The target was a nuclear transport factor 2 family protein from Mumia.

Target sequence: MVAKLVTWSVTLSAIAALSFVGGAGQGPADEPGESLERMLVAMANREYEDACRLTAQDGVPVDGDALTECVRTMRVYAEGLRPGAIQVLRQASVPDVPAKGTHVEIPGERIAGITQPFDEGFFELVRIDDRWYVVVTTS

Starting nanobody sequence, numbered sequentially along the chain: QLQLVESGGGLVQAGGSMRLSCAASRNMGFFVVGWHRQAPGKQRELVAKIWLDLPDYADSVKGRFTISRDNTKNTVYLQMNSLKVEDTAVYYCAARVYLITDLYWGQGTQVTVSS

Predicted complex (target, then binder):
């Protein structure tokens, strides 16, 4: 809640008419739970470029050719899930997690609105230039 | 939550063939499944993985090894042909969900290729 309100406060303090923004912010956040939540919600809304820009591979934010590959892979994965499985992630709510150091692990089972298969392990996040990214490996 | 059991290892002569199996305690359709190996005194290395029916191989085994899956048996296979002494290692099955970093590992199965 608080992290979402801080993100939206920056956006909303400009003008009340900015309600057309529709959802949470799109870029990496300064808190790990918020970045994870944004990535999951973006993927659930089929906004694969937005979701992929919240990820990092080998310590580098995904961009360029890696972004194109991430979008292709994420689309195939999300469309391969059983009907309804990805849609519940639109309601994902990640609890606040203390931002210690440059790495955080968030167990999937702690995420409200999570479903199989995402509840069976943990997401890893890494801080790069004071922003948090979800670690993804394609290998 | 996911248990992996490797089988099929043993002793084989160079030039021979062997098939490893990785049986899972439940369906692996959502997992990236891979075979890793660790030779004595060396680091564990990825040998092959399978992702959404797309296999990928280390250069050292390409053309000789084939990874496949049978979702009806919750099993992933590594068919190893034209085995070399250099293929001697403990082979480990590993699995993870896309976006999830945590890896599930089997206990390993020994493959020994004799000349």
């Amino acid at each position: 809640m608080v992290a979402k309100l801080v993100t939206w406060s920056v956006t909303l303090s400009a003008i009340a008419a900015l309600s057309f923004v529709g959802g949470a912010g799109q870029g990496p956040a300064d808190e790990p739970g918020e970045s994870l939540e944004r990535m999951l919600v973006a993927m659930a809304n089929r906004e694969y470029e937005d979701a992929c820009r919240l990820t990092a591979q080998d310590g580098v934010p995904v961009d360029g050719d890696a972004l194109t590959e991430c979008v292709r892979t994420m689309r195939v994965y999300a469309e391969g899930l059983r009907p309804g499985a990805i849609q519940v992630l639109r309601q994902a709510s990640v609890p606040d997690v203390p931002a210690k150091g440059t790495h955080v692990e968030i167990p999937g089972e702690r995420i409200a609105g999570i479903t199989q298969p995402f509840d069976e392990g943990f997401f890893e996040l890494v801080r790069i230039d004071d922003r948090w990214y979800v670690v993804v490996t394609t290998s | 939550q996911l248990q992996l059991v490797e089988s099929g290892g043993g002793l084989v002569q160079a030039g021979g063939s062997m098939r490893l199996s990785c049986a899972a305690s439940r369906n692996m359709g959502f997992f990236v499944v891979g075979w890793h190996r660790q030779a004595p005194g060396k680091q564990r290395e990825l040998v092959a993985k399978i992702w959404l029916d797309l296999p990928d191989y280390a250069d050292s085994v390409k053309g000789r090894f084939t990874i496949s899956r049978d979702n009806t048996k919750n099993t992933v296979y590594l068919q190893m042909n034209s085995l070399k002494v250099e293929d001697t290692a403990v082979y480990y099955c590993a699995a993870r969900v896309y976006l999830i970093t945590d890896l599930y590992w089997g206990q390993g199965t020994q493959v020994t290729v004799s000349s």

All structures and binding outcomes described here were predicted by computer, and none was measured.

The first mutant carried Arg26Trp/Phe31Tyr in the binder's CDR1 loop. Arg26 had formed a salt bridge with target Glu120, which Phe31 only grazed. With these substitutions, the binder was predicted to grip the target about as well as before. Trp26 found no lasting partner, while Tyr31 hydrogen-bonded to Glu120, so one polar interaction may have made up for the other. The starting design remained the current lead.

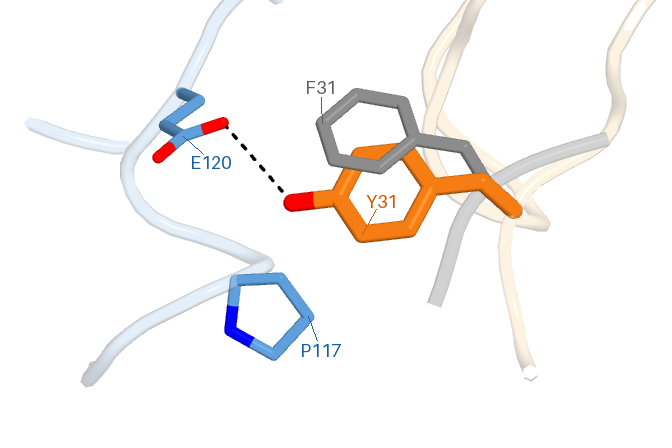
Phe31Tyr is shown with the old side chain in gray, the new one in orange, and target Pro117 and Glu120 in blue. Each close-up shows one of several predicted models, with close polar atoms joined by dashes; some don't hold up in repeat predictions, and the text doesn't count them.

Tyr98Phe removed the hydroxyl from a CDR3 ring that lay against Thr73, Met74 and Tyr77 on a target helix. Predicted binding after this substitution was weaker, and it was dropped. The mutant could not be placed reliably on the target, but since the two side chains differ only by the hydroxyl, that group probably helped to seat the ring.

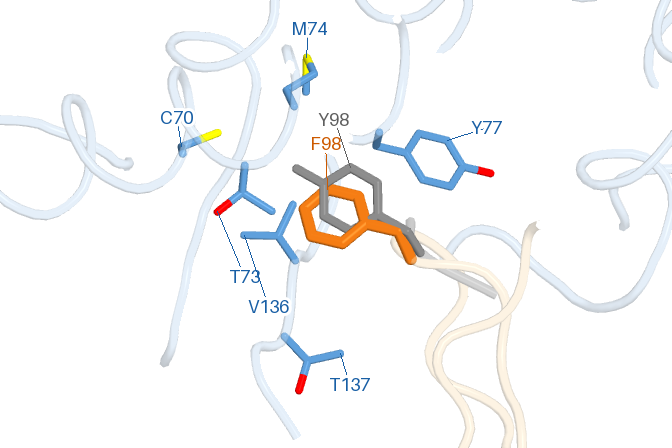
Tyr98Phe is shown among target residues including Thr73, Met74 and Tyr77.

Trp51Leu/Ile100Ser changed two loops at once. In CDR2, Trp51 had rested on target Thr73 and Tyr77, and in CDR3, Ile100 had lain along target Gly121, Phe122 and Phe123. There was reason to expect that the pair made binding much stronger, and this mutant became the current lead. Leu51 kept the contact with Tyr77, and Ser100 touched the same residues as isoleucine had. Elsewhere, binder Val97 reached target Glu120 and Gly121, and Tyr98 gained a hydrogen bond to the backbone of target Met74, although binder Leu52, Leu99 and Thr101 gave up some packing. Less bulk may have let CDR3 settle more favorably, but neither substitution could be credited alone.

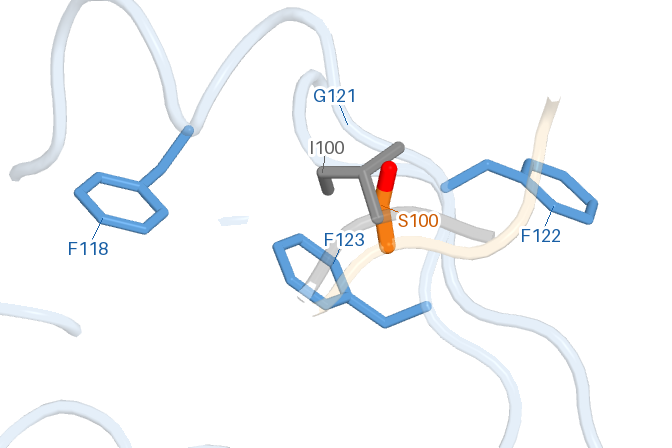
Ile100Ser is shown beside target Phe118, Gly121, Phe122 and Phe123.

Asp102Val replaced an acidic CDR3 residue that leaned on target Phe122. Introduced into the current lead, it left the predicted affinity about the same and was not kept. Val102 made no persistent contact, while binder Ser100 picked up a hydrogen bond to the backbone of Phe122. The aspartate apparently contributed little that could not be made up nearby.

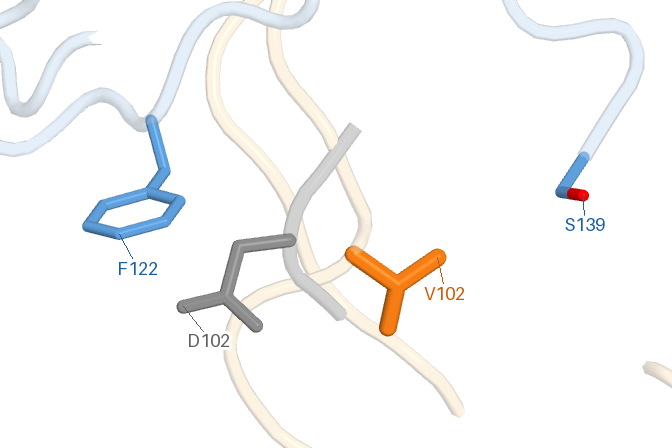
Asp102Val is shown with target Phe122 and Ser139.

Tyr98Lys put a flexible, charged chain in place of the ring that packed against target Thr73, Met74 and Tyr77 and bonded to the Met74 backbone. With this substitution, the binder was predicted to grip the target far less well than the current lead. No dependable binding arrangement emerged. Lysine lacks a broad packing face, and its charge was probably costly to bury against the helix.

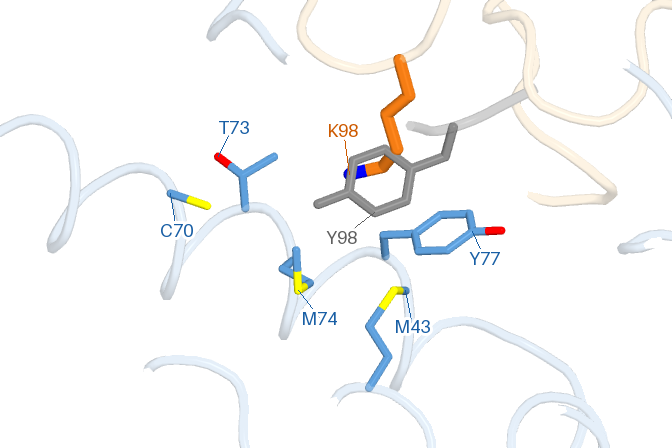
Tyr98Lys is shown near target Met43, Cys70, Thr73, Met74 and Tyr77.

Arg96Thr shortened a CDR3 side chain that lay across target Thr137 and hydrogen-bonded to the backbone of Ser139. Modelled binding after the change was weaker, so arginine stayed. Thr96 had no stable partner, and the hydrogen bond from binder Lys49 to the backbone of target Thr138 also disappeared. Threonine was presumably too short to hold the target's C-terminal tail, whose backbone oxygens suit long hydrogen-bond donors.

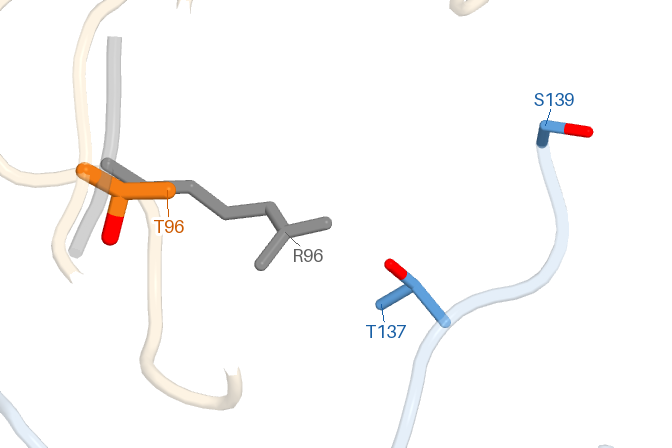
Arg96Thr is shown next to target Thr137 and Ser139.

The next mutant combined Leu99Tyr/Thr101Ile in CDR3. Leu99 had nestled among target Met39, Met43 and Met74. Thr101 had paired backbone to backbone with target Phe122, with further hydrogen bonding to that backbone and to Glu124. There was reason to expect much weaker binding from this combination, and it was set aside. Its position on the target was uncertain. Tyrosine may have crowded the methionine cluster, and isoleucine had no hydroxyl to offer the strand, but their separate effects were unknown.

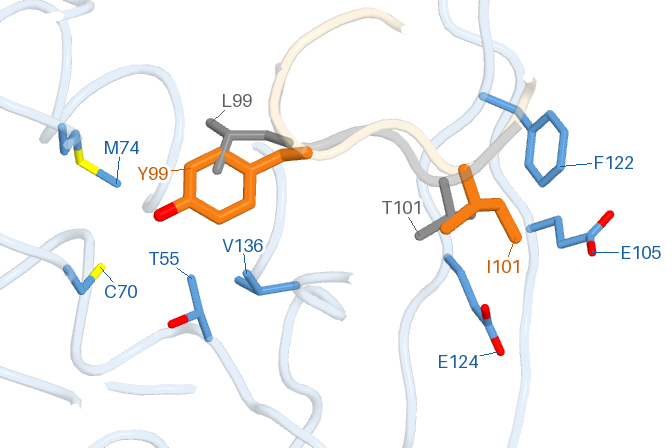
Leu99Tyr/Thr101Ile is shown with surrounding target residues, including Met74, Phe122 and Glu124.

Lys49His/Arg96Leu altered the binder residues facing the target's tail, where Lys49 bonded to the backbone of Thr138 and Arg96 engaged Thr137 and Ser139. Introduced together, the substitutions severely compromised the predicted affinity and were discarded. The complex was too uncertain for contacts to be read. Both replacements are shorter, and a leucine side chain cannot donate hydrogen bonds, so a lost hold on the tail was a plausible cause.

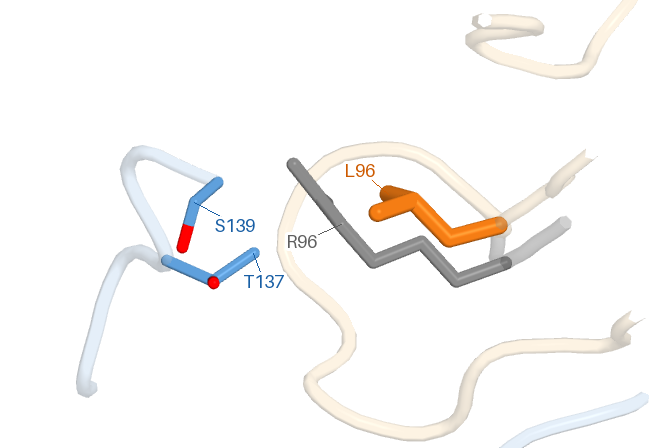
Arg96Leu is shown facing target Thr137 and Ser139.

Ser100Leu returned a hydrophobic side chain to the binder position beside target Gly121, Phe122 and Phe123. With leucine there, the binder was expected to grip about as well as the current lead, which kept its serine. Leu100 and Leu99 both reached target Phe118, and binder Leu52 regained target Val76, but Val97 slipped off target Glu120 and Gly121. Position 100 thus seemed tolerant of size and polarity. This hinted that the earlier gain owed something to Trp51Leu, although leucine is an imperfect stand-in for the original, beta-branched isoleucine.

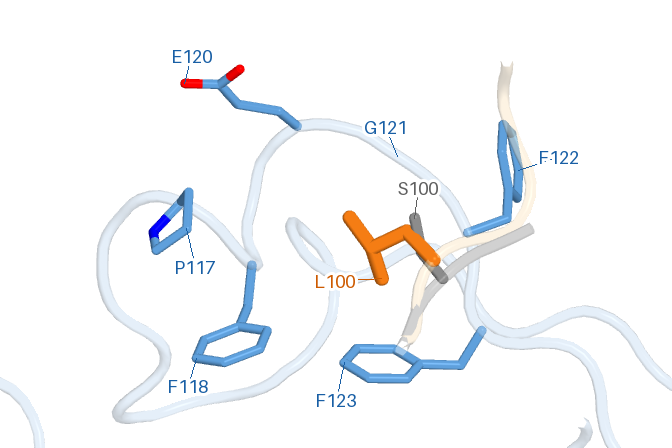
Ser100Leu is shown along a target segment that includes Phe118, Gly121, Phe122 and Phe123.

Val97Phe enlarged a CDR3 residue that fitted against target Pro117, Phe118, Glu120 and Gly121. Computed binding after this substitution was much weaker, and valine was retained. Phe97 touched the same stretch except for Phe118, while binder Ser100 lost its packing on target Phe123. New contacts from binder Leu52 to target Val76 and from Ser100 to the Phe122 backbone evidently did not compensate. The ring was probably too large for a site that suited compact valine.

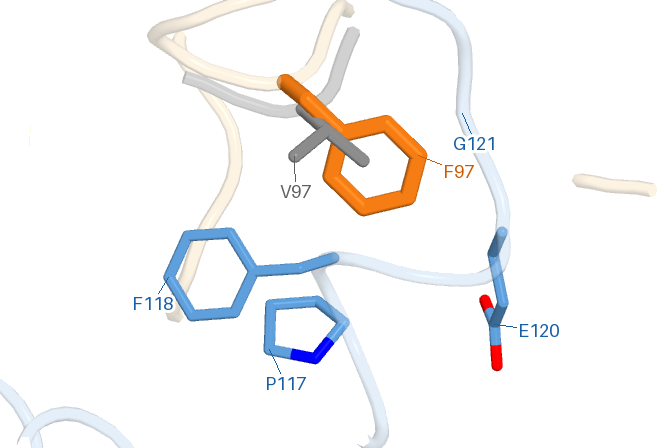
Val97Phe is shown against target Pro117, Phe118, Glu120 and Gly121.

Leu51Trp/Thr101Lys restored the binder's original tryptophan where leucine touched target Tyr77, and replaced the threonine that bonded to target Phe122 and Glu124. There was reason to expect that these changes made binding far weaker, and neither was carried forward. No trustworthy placement was found. Lysine might seem a natural partner for Glu124, but its length may have disturbed the close strand pairing. The bulk of tryptophan could also have been responsible.

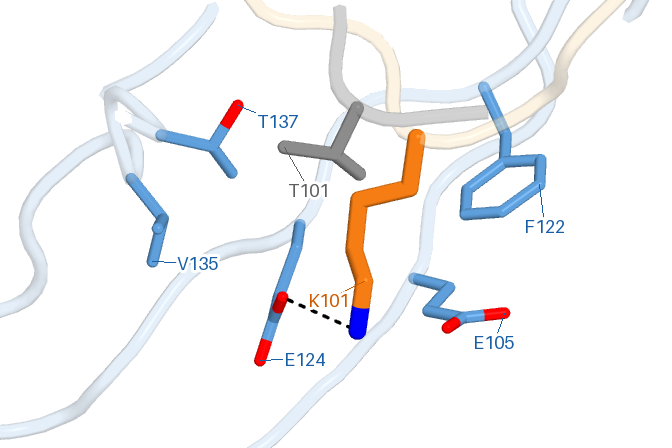
Thr101Lys is shown amid target Glu105, Phe122, Glu124, Val135 and Thr137.

Tyr98Met set a flexible, nonpolar side chain where the binder's tyrosine met target Thr73, Met74 and Tyr77. Introduced into the current lead, it gave a greatly reduced predicted affinity and was rejected. The mutant had no well-defined position on the target. Hydrophobicity alone seemed insufficient here, since methionine supplied neither the flat ring nor the hydroxyl.

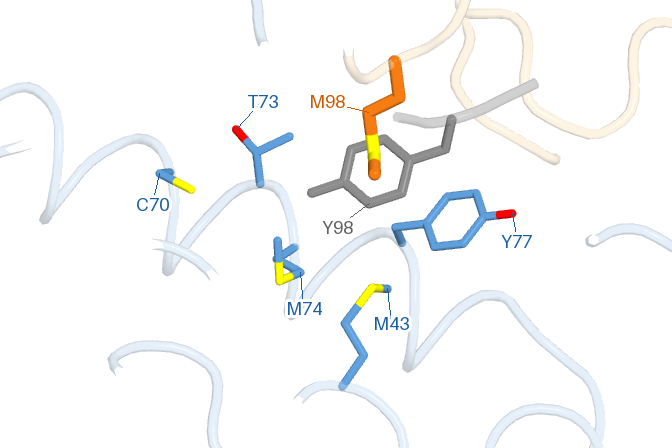
Tyr98Met is shown beside target Met43, Cys70, Thr73, Met74 and Tyr77.

Leu99Lys placed a positive charge at the binder position surrounded by target Met39, Met43 and Met74. With this substitution, the binder was predicted to hold the target far more weakly, so leucine stayed. New contacts could not be assigned with confidence. The likely difficulty was that lysine would have to shed its water to enter a nonpolar patch with no opposing charge.

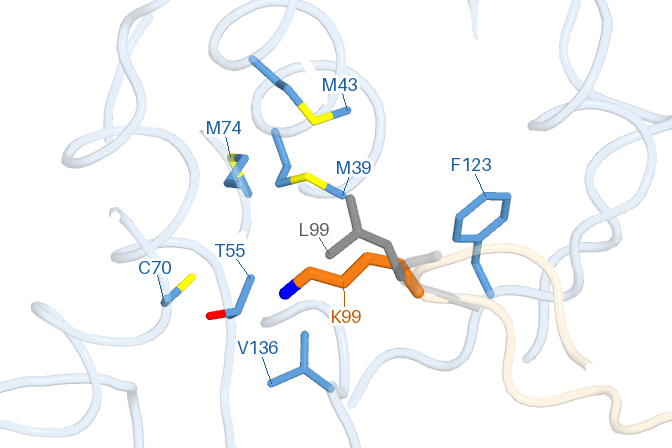
Leu99Lys is shown with the mutant laid onto the current lead's pose, near target residues including Met39, Met43 and Met74.

Phe31Asn exchanged a CDR1 ring that only brushed target Glu120 for a small amide. Predicted binding after the exchange was much weaker, and the current lead was unchanged. Asn31 made no lasting contact. Binder Ser100 and Thr101 lost packing on target Phe122 and Glu124, respectively, although hydrogen bonds appeared from binder Phe30 to target Tyr77 and from Ser100 to the Phe122 backbone. These contacts did not explain so large a drop. Because tyrosine had been tolerated alongside Arg26Trp, an aromatic ring here may have supported the binder's own loops.

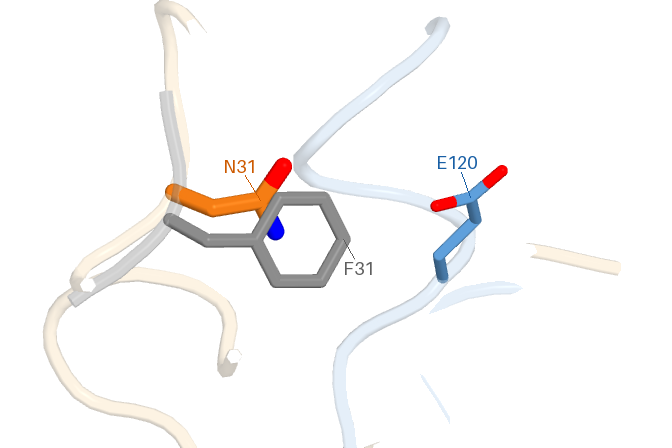
Phe31Asn is shown with target Glu120.

Tyr98Phe was then made in the current lead, where the tyrosine both packed on the target helix and bonded to the backbone of Met74. There was reason to expect that it made binding much weaker in this setting, and it was not adopted. Phe98 still touched target Thr73, Met74 and Tyr77, but the hydrogen bond was gone, and neighboring CDR3 contacts shifted around target Gly121 and Phe122. Together with the other mutants at this position, this suggested that the hydroxyl anchored the ring and helped to position the loop.

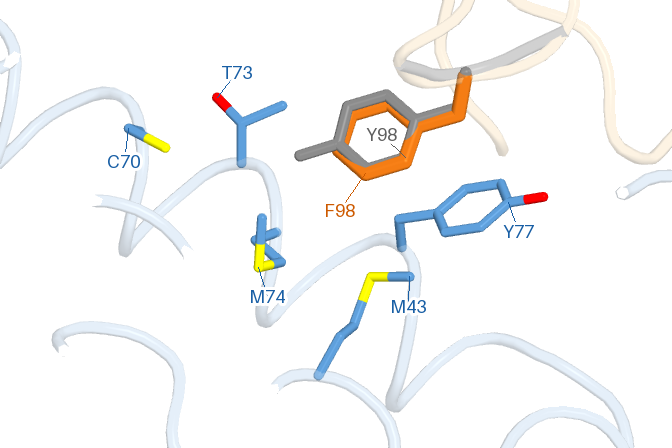
Tyr98Phe is shown with target Met43, Cys70, Thr73, Met74 and Tyr77.

Asp102Arg reversed the charge of the binder residue resting on target Phe122. Introduced into the binder, it improved the predicted affinity, and the mutant became the current lead. Arg102 kept the packing on Phe122 and formed a salt bridge with target Glu105, while binder Ser100 bonded to the Phe122 backbone. Valine had also removed the negative charge and brought that Ser100 bond without benefit, so the gain probably came from arginine's reach and positive charge.

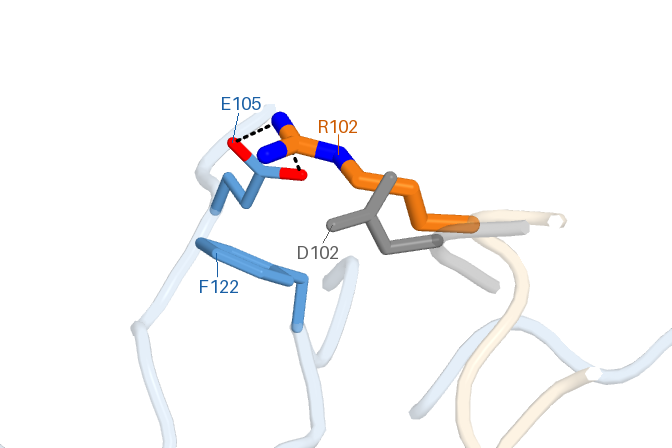
Asp102Arg is shown alongside target Glu105 and Phe122.

Pro55Ile changed a CDR2 residue that had no regular contact with the target. With this substitution, the binder was predicted to grip the target better, and it took over as the current lead. Ile55 did not engage the target either, but its neighbor Leu54 now packed against target Thr73. The effect was probably indirect: proline restricts the backbone, and replacing it may have let the loop lean toward the helix.

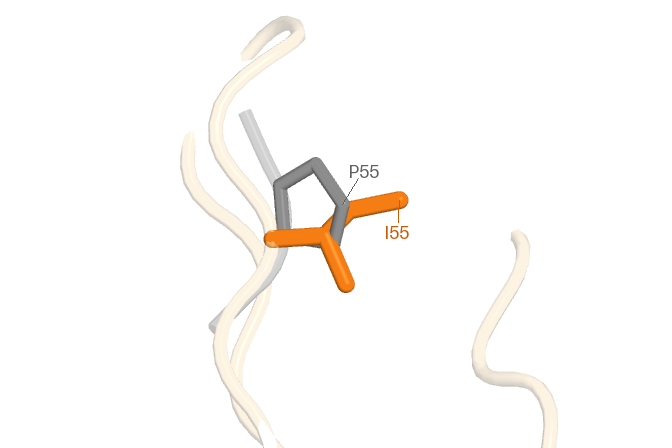
Pro55Ile is shown with no target residue near enough to be drawn.

Phe30Ser/Arg96Gly trimmed two large binder side chains. Phe30 had packed on target Leu81 and Pro117 while its backbone bonded to Tyr77, and Arg96 had hydrogen-bonded to the backbone of target Thr137 and Ser139. Modelled binding after these substitutions was weaker, and they were left out. Ser30 only skimmed its former partners, and Gly96 had none. Binder Thr101 gained contacts with the target strand, but Val97 and Leu99 lost some packing and the Arg102 salt bridge broke. Either substitution, or both, may have loosened the wider interface.

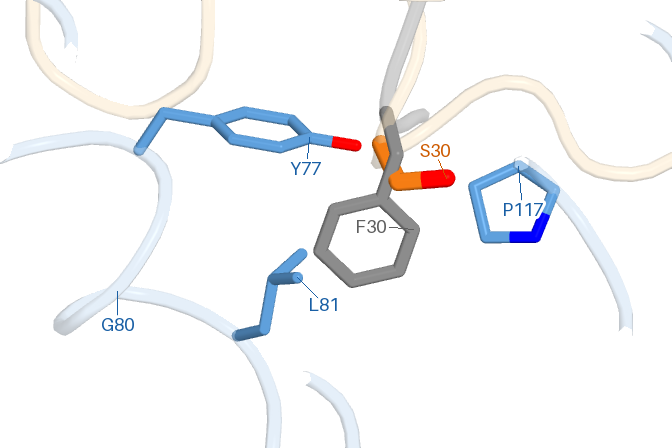
Phe30Ser is shown near target Tyr77, Gly80, Leu81 and Pro117.

The best design overall carried Trp51Leu/Pro55Ile/Ile100Ser/Asp102Arg. It was predicted to bind far better than the starting nanobody, and its interface was modelled with confidence.

Final sequence: QLQLVESGGGLVQAGGSMRLSCAASRNMGFFVVGWHRQAPGKQRELVAKILLDLIDYADSVKGRFTISRDNTKNTVYLQMNSLKVEDTAVYYCAARVYLSTRLYWGQGTQVTVSS

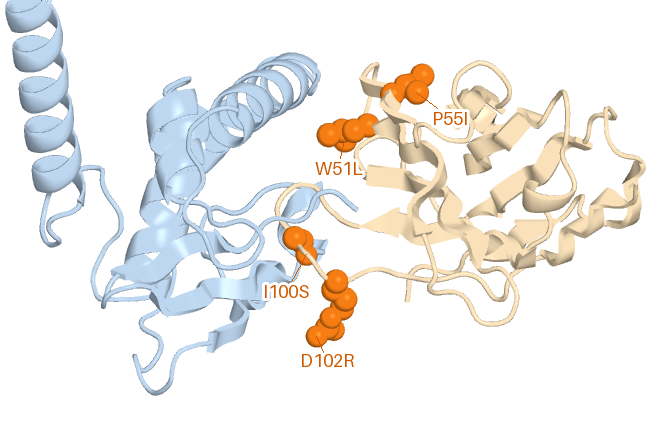
The whole final complex is shown with the target in pale blue, the binder in pale orange, and the side chains that differ from the start as orange spheres.

Against this target, the predictions favored an interface carried mainly by CDR3. They called for compact valine at binder position 97, tyrosine at 98 to pack on the helix and bond to the backbone of target Met74, and nonpolar leucine at 99 among the target's methionines. Around this core they favored arginine at 96 for the target's tail and arginine at 102 for target Glu105. Binder Phe30, Lys49 and Thr101 also seemed worth keeping, though each was changed only as part of a pair. Position 100 accepted serine or leucine, position 31 appeared to need an aromatic ring, and CDR2 fared best with isoleucine at 55 and, less certainly, leucine at 51. The changes to avoid, by these predictions, were a bulky ring at 97, loss of the tyrosine at 98, a buried charge at 99, a small polar residue at 31, and shorter side chains facing the target's tail.